Mutations in a minibinder against a DUF4286 domain-containing protein from Apibacter

The target is a DUF4286 domain-containing protein from Apibacter.

Target sequence: MIIYSESFHVEYLVEKEWMIWVKNTLIPEIYKVQKFTKVIFSKVISHTDESGCTYSLQYYTNSKKDLEDYYNNHSDKFARLLFDKFGTKILSFKTELELIESFEF

Starting binder sequence: SNKGAKITRVIMPVYEPKDQEEYERIIRGLRSLFLAALSSEENKEELKREVEAAIERLRRSPYLSEEAKAELREILRRVFGDEVEEIPLRVKRH

The predicted pose of the binder on its target:
């Protein structure tokens, strides 16, 4: 299991609009790509600053090939859409994680 | 083992500020991302202090400073390790 994680710094002035865009545009488009089995959208609550909040999108896939196909065919489109709409008021980075184990409580 | 419990890849877009105001906004947002990443790491208080000091120097730097760009790359390596990839934003503009 691979987790493709995006972390976002979102300035407060664009937070509401960005949240709407994530739910109404990004997530539906990610679903259409059919490369991921689960997406977790969360807000980082352990750290904030005066200019904005940090959010995380974690995409789950069992296939490194599907993740590579996403990079090659789709991720630049989503990066462009984000930048065209929000510019540098939203900054991000991406990490790739191998899931070792998950627990249900 | 062919897979480990670690970050195997980090991708950071290259943000190119148009002016000093945008640069300072970018630096402020990156500070937030770095400190959030470190908040899940135990025993990293010295690194957090070093990151804060480096961010303060970056905030005061001119937005075209090559020294500031080099320091930012070093912070990325300190926070995320040697597996960091910086890539240009390859999205075409409309």
């Amino acid at each position: 299991m691979i987790i493709y994680s995006e972390s976002f710094h979102v300035e407060y002035l664009v937070e509401k609009e960005w949240m709407i865009w994530v739910k109404n545009t990004l997530i539906p488009e990610i679903y259409k790509v059919q490369k991921f089995t689960k997406v977790i959208f969360s807000k980082v609550i352990s750290h904030t600053d005066e200019s904005g909040c940090t959010y995380s999108l974690q995409y789950y896939t069992n296939s490194k090939k599907d993740l590579e196909d996403y990079y090659n065919n789709h991720s630049d489109k989503f990066a462009r859409l984000l930048f065209d709409k929000f510019g540098t008021k939203i900054l991000s980075f991406k990490t790739e994680l191998e899931l070792i184990e998950s627990f249900e409580f | 083992s062919n897979k480990g419990a670690k970050i195997t890849r980090v991708i950071m877009p290259v943000y190119e500020p148009k002016d000093q105001e945008e640069y300072e906004r970018i630096i402020r947002g990156l500070r937030s991302l770095f400190l959030a990443a470190l908040s899940s790491e135990e025993n990293k208080e010295e690194l957090k202090r070093e990151v804060e000091a480096a961010i303060e120097r970056l905030r005061r730097s001119p937005y075209l400073s090559e020294e500031a760009k080099a320091e930012l790359r070093e912070i990325l390596r300190r926070v995320f390790g040697d597996e960091v990839e910086e890539i240009p934003l390859r999205v075409k503009r409309h």

All structures and binding effects described here are computed rather than measured, and may be mistaken.

The first mutant changes the binder from V to T at position 10, L to I at position 30 and R to E at position 90. Predicted binding is reduced, so the starting design remains the parent sequence. On the binder's first strand, T10 trades packing against target T95 for a hydrogen bond to it and contact with target F93. On the first helix, I30 only grazes target L91, which L30 packs against, and on the second strand E90 gives up a salt bridge to target D76. Either loss could contribute, but the mutations are not separated.

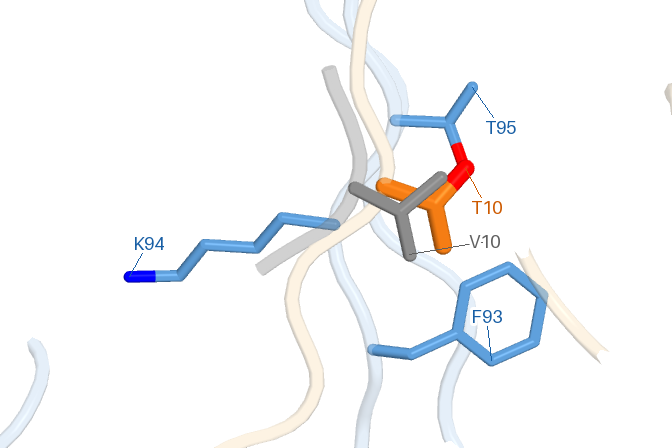
V to T at position 10 near target F93, K94 and T95, with the old side chain gray, the new one orange and target residues blue. Only one of the repeated predictions is pictured each time, with dashes for its possible hydrogen bonds; the text follows the consensus of the predictions, so the two can differ.

With M to W at position 12, predicted binding is unchanged, and the parent sequence stays. Both side chains pack against target F93 from the first strand, so the larger indole appears to be accommodated without adding anything.

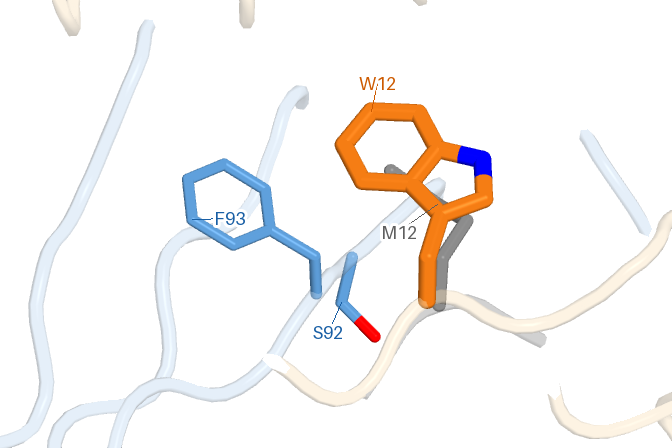
M to W at position 12, with target S92 and F93.

A to R at position 54 is predicted to improve binding, and this mutant becomes the parent sequence. Neither residue makes a steady target contact from this position on the second helix. Elsewhere, binder R9 gains a salt bridge to target E68, binder V91 packs against target F83, and binder H94 hydrogen bonds to target D84. The effect is presumably indirect, and the contacts do not show how it arises.

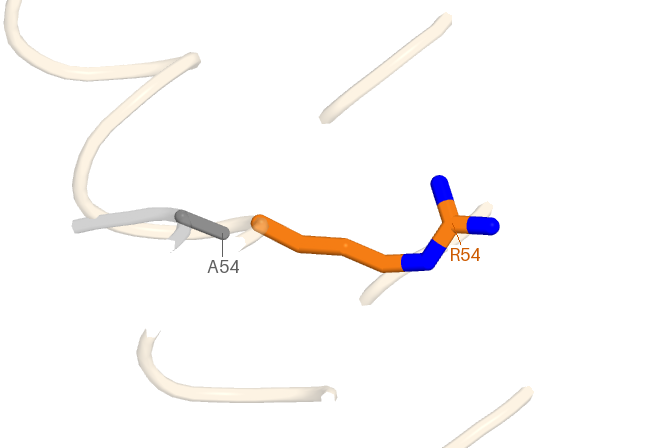
A to R at position 54, with no target residue close enough to draw.

Combining R to P at position 9, E to Q at position 22 and G to D at position 29 is computed to be highly unfavorable, and the mutant is discarded. It cannot be placed reliably on the target. In the parent sequence, R9 forms a salt bridge with target E68, packs against target Y71 and E96, and pairs its backbone with E96. Proline has neither the charge nor a backbone NH. On the first helix, E22 hydrogen bonds to target T88, while G29 lies beside target H9 and L91, perhaps with little room for aspartate. Any of these changes could be responsible.

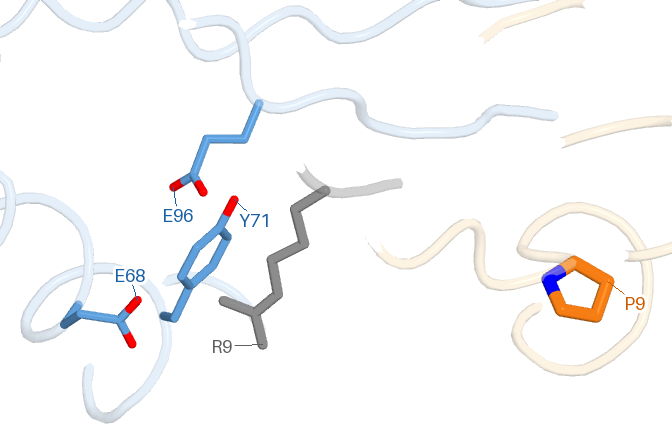
R to P at position 9, with the mutant laid onto the earlier design's pose near target E68, Y71 and E96.

E to R at position 22, on its own, is expected to hurt binding severely and is not kept. The hydrogen bond to target T88 disappears, and R22 finds no steady partner. Nearby binder R25 also loses its hydrogen bonds to T88. Glutamate can accept a bond from a threonine hydroxyl whereas the arginine side chain is a donor, which suggests that E22 helps anchor the helix to this target loop.

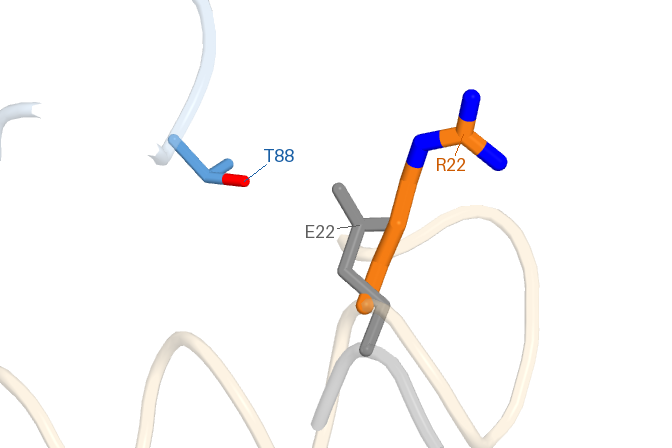
E to R at position 22, with target T88.

R to E at position 90 alone makes no appreciable difference to predicted binding, and the parent sequence is retained. By now R90 makes only marginal contact with target D76, and E90 has no steady contact, so there seems to be little to lose. This hints that the first mutant suffered from its other mutations, although R90 still had its salt bridge in that background.

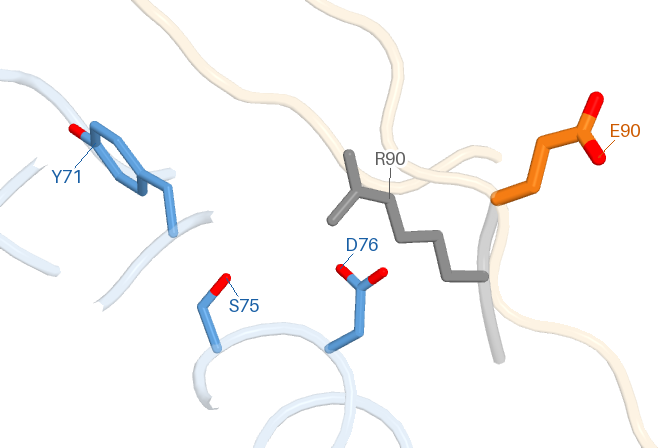
R to E at position 90, with target Y71, S75 and D76.

The mutant with L to F at position 33 comes out far behind in the prediction and is dropped. From the first helix, both residues pack against target S7, F8, H9, L91, S92 and F93. With F33, however, binder E22 loses its hydrogen bond to target T88, binder R25 its bond to the T88 backbone, and binder I26 its packing on target L91. The bulkier, rigid ring probably shifts the helix out of a fit that suits leucine.

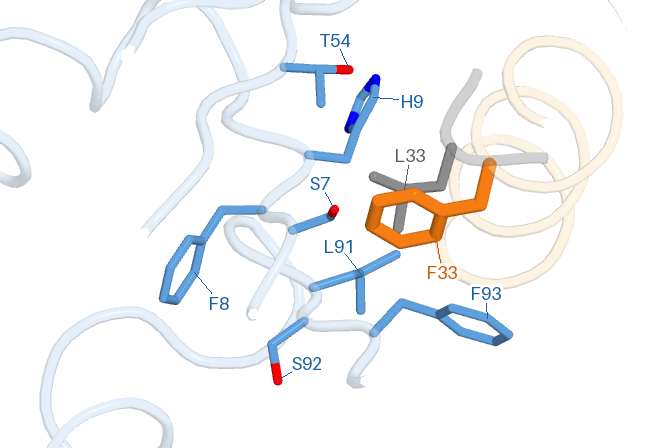
L to F at position 33, with target S7, F8, H9, T54, L91, S92 and F93.

Together, A to E at position 5, A to E at position 53 and P to E at position 88 are computed to be favorable, and all are carried into the new parent sequence. E5, on the first strand, packs against target L97 as alanine does. Positions 53 and 88, on the second helix and second strand, have no steady target contact before or after. Binder Y15 and E22 gain packing against target T88, and Y15 also against target F83, while Y15 and binder R25 lose hydrogen bonds. Closer packing may outweigh those losses, but no single mutation can be credited.

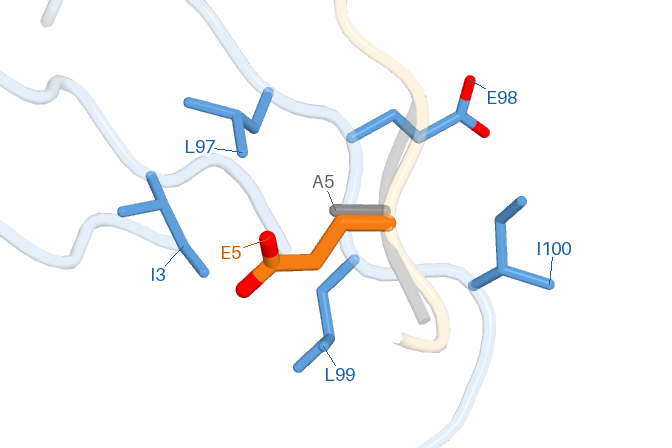
A to E at position 5, with target I3, L97, E98, L99 and I100.

M to Y at position 12 is predicted to impair binding and is not adopted. Y12 merely brushes target S92 and F93, whereas M12 packs against F93. Binder L30 also loses target L91, although binder F34 gains F93. Since tryptophan was tolerated, size alone is an unlikely cause; keeping nonpolar contact with F93 seems to matter more.

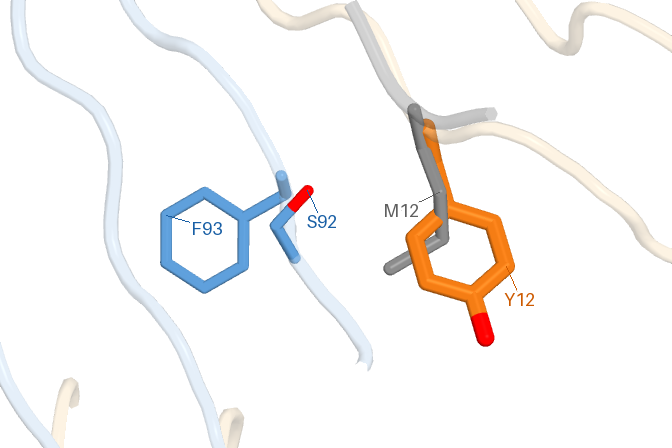
M to Y at position 12, with target S92 and F93.

Predicted binding holds steady with I to V at position 11, leaving the parent sequence in place. The shorter side chain no longer packs against target Y71, but the backbone still hydrogen bonds to target K94. Both residues are β-branched and suit a strand, and the backbone pairing appears to be the main role of this position.

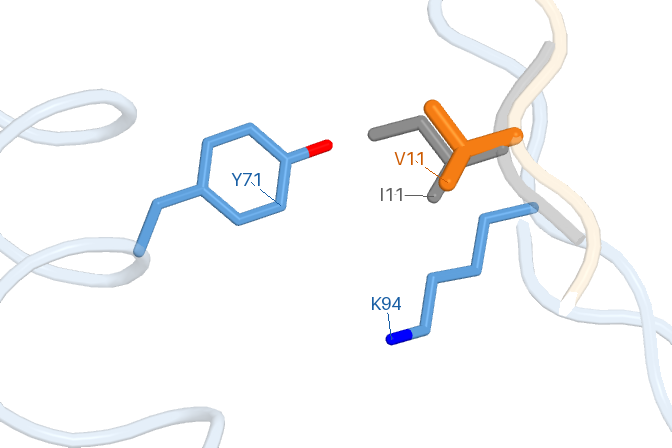
I to V at position 11, with target Y71 and K94.

A mutant carrying E to I at position 22, L to Y at position 30 and R to Q at position 93 falls far behind in the prediction and is rejected. No dependable binding arrangement emerges. In the parent sequence, E22 hydrogen bonds to target T88, L30 packs against target L91, and loop residue R93 makes a hydrogen bond involving backbone with target R80. Isoleucine cannot replace the bond to T88, and tyrosine may crowd L91, but their shares are unknown.

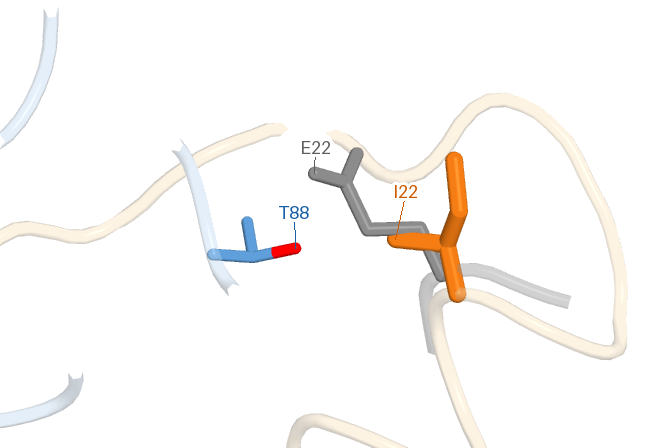
E to I at position 22, with target T88.

G to V at position 4 is computed to be neutral and is not carried forward. This loop residue keeps its backbone hydrogen bonds to target I100 and E101, and valine adds packing against I100. The backbone evidently matters more here than the extra nonpolar contact.

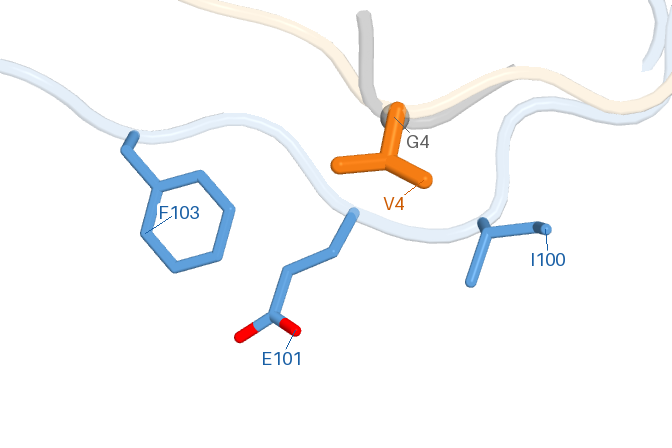
G to V at position 4, with target I100, E101 and F103.

For K to G at position 6, predicted binding is essentially unchanged, so lysine stays. Glycine preserves the first strand's backbone pairing with target E98 but loses packing against target I100. Binder G4 also loses its backbone bond to I100, and binder E5 its contact with target L97. This end of the strand seems to tolerate some loosening.

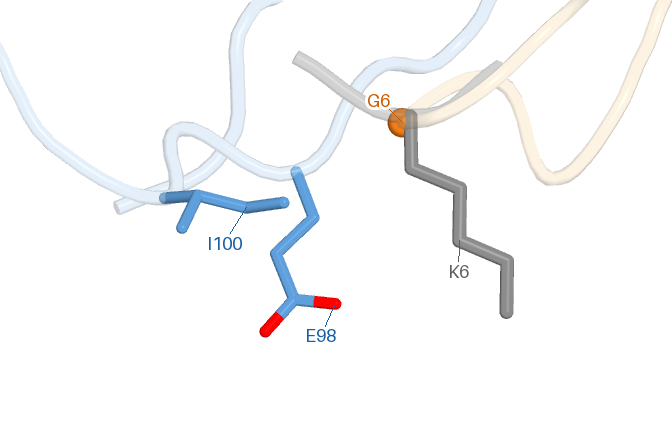
K to G at position 6, with target E98 and I100.

E to L at position 22 is predicted to impair binding greatly, and the parent sequence stands. L22 cannot hydrogen bond and scarcely reaches target T88. Along the same helix, R25 loses packing against target E11, and I26 against target L91. As arginine also fares badly here, the likely requirement is glutamate's particular bond to T88, which neither a greasy nor a positive side chain supplies.

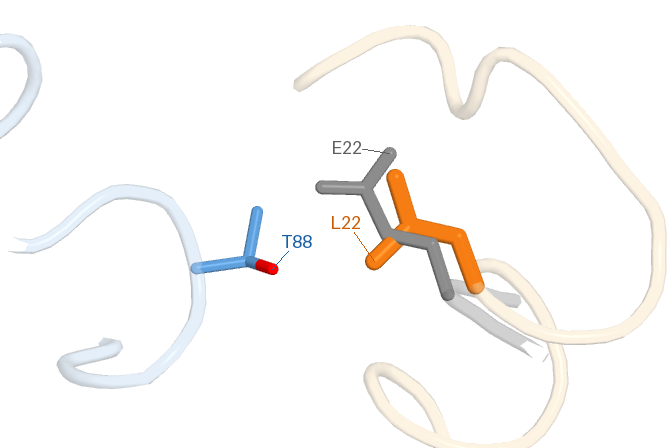
E to L at position 22, with target T88.

The combination of E to K at position 5, P to I at position 13 and Y to E at position 15 is expected to hurt binding and is set aside. All lie on the first strand. K5 extends its packing from target L97 to I3 and L99, while I13, like proline, only skims the target near S92. E15 retains contact with target F83 but not T88, and binder L30 loses target L91. Placing a charge instead of an aromatic ring beside F83 is a plausible cause, though it is not tested alone.

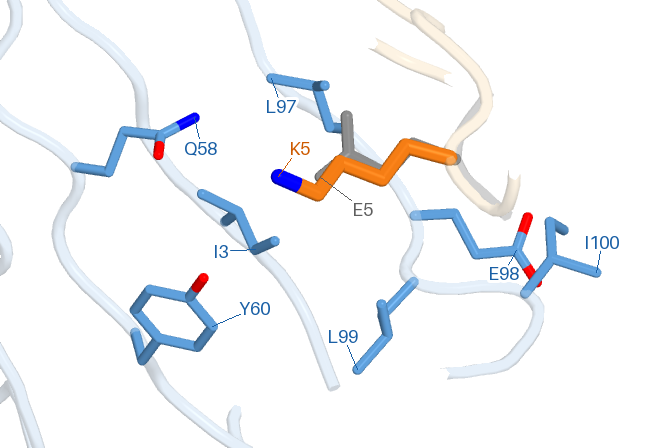
E to K at position 5, with target I3, Q58, Y60, L97, E98, L99 and I100.

With R to M at position 9, M to E at position 12 and F to L at position 80, predicted binding is sharply reduced, and the mutant is not kept. Its position on the target is too uncertain to assign contacts. Methionine cannot form the salt bridges of R9 with target E68 and E96. Glutamate puts a charge where M12 meets target F93, and leucine removes the ring that packs against target F93 and T95 from the third helix. The damage could come from any or all of them.

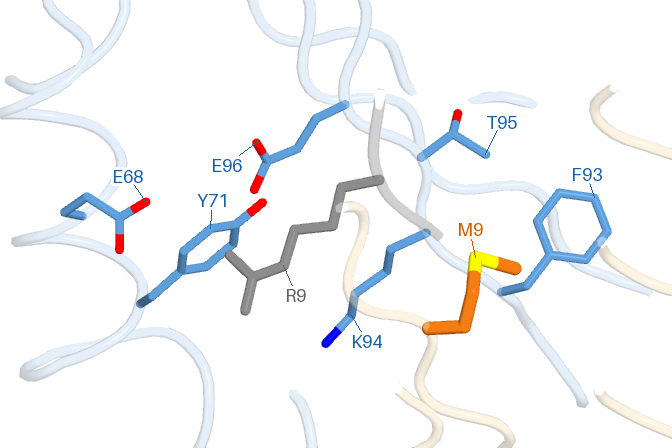
R to M at position 9, with the mutant laid onto the earlier design's pose near target E68, Y71, F93, K94, T95 and E96.

The mutant with L to I at position 38 comes out ahead in the prediction and becomes the parent sequence. Neither residue steadily contacts the target from this position on the first helix, and the only change noted is that binder I26 stops packing against target L91. The contacts do not explain the gain.

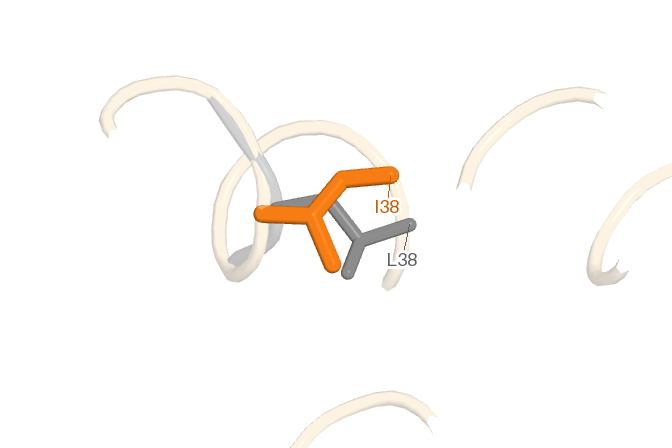
L to I at position 38, with no target residue close enough to draw.

R to K at position 31 leaves predicted binding about where it was and is not adopted. On the first helix, R31 only just reaches target D49, and K31 has no steady contact. Binder I26 regains target L91. The mutation keeps the positive charge and apparently gives up little.

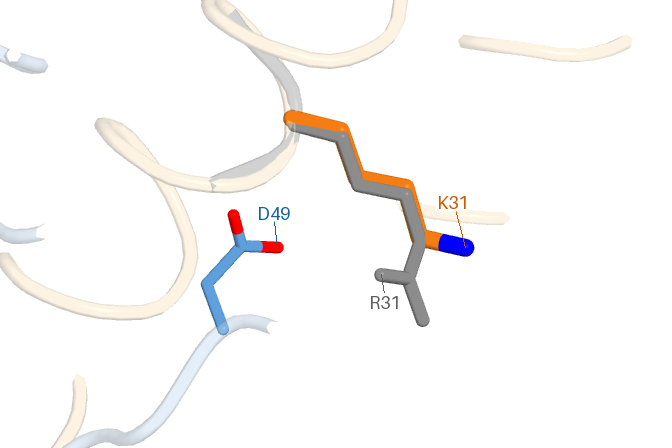
R to K at position 31, with target D49.

Changing E to Y at position 16, V to I at position 84 and R to E at position 90 is computed to be neutral overall, so the parent sequence is kept. The loop positions 16 and 84 have no steady target contact in either form, and E90 only grazes target K94. Binder R31 gains a salt bridge to target D49, and binder I26 and A37 gain packing, while binder S39 loses its contacts with target S46. These shifts may offset each other.

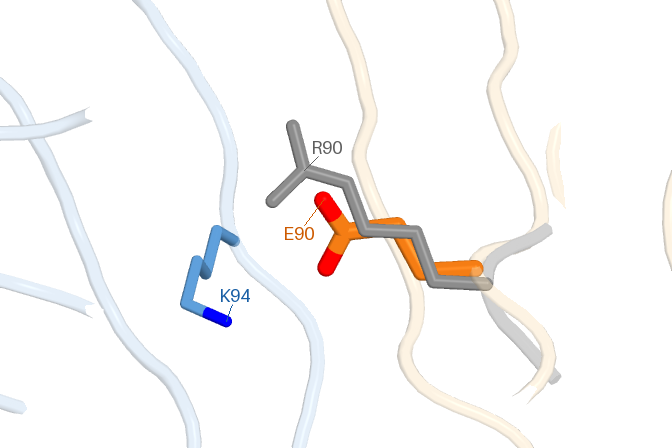
R to E at position 90, with target K94.

The best design overall carries A to E at positions 5 and 53, L to I at position 38, A to R at position 54 and P to E at position 88. Its predicted binding is far better than that of the starting design, and its interface is modelled with confidence.

Final binder sequence: SNKGEKITRVIMPVYEPKDQEEYERIIRGLRSLFLAAISSEENKEELKREVEERIERLRRSPYLSEEAKAELREILRRVFGDEVEEIELRVKRH

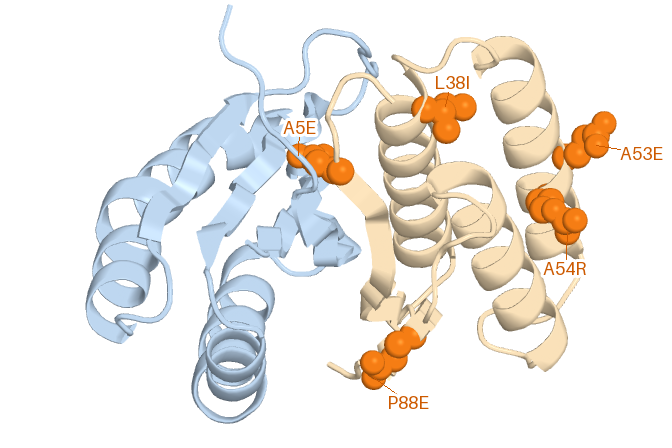
The final complex, with the target pale blue, the binder pale orange and side chains that differ from the start shown as orange spheres.

The predictions favor a binder that pairs its backbone with the target's K94 to E101 stretch, through positions 4, 6, 8, 9 and 11, and lays a helix over the surface around target H9, L91 and F93. On that helix, the clearest preferences are glutamate at position 22, to hydrogen bond with target T88, and leucine rather than phenylalanine at position 33. Position 12 favors methionine or tryptophan against target F93 over tyrosine. Evidence from combined mutations, which is less certain, supports keeping R9 for the acidic target residues E68 and E96, Y15 against target F83 and T88, L30 against target L91, and F80 against target F93 and T95.

Binder positions 4, 6, 11, 31 and 90 tolerate the single mutations tried. The changes to avoid are those that remove the bond to target T88, add bulk at position 33 or weaken packing on target F93, and probably proline within the paired strand. Most of the retained mutations make no steady target contact, so the predictions also favor exploring positions away from the interface while leaving these anchors intact.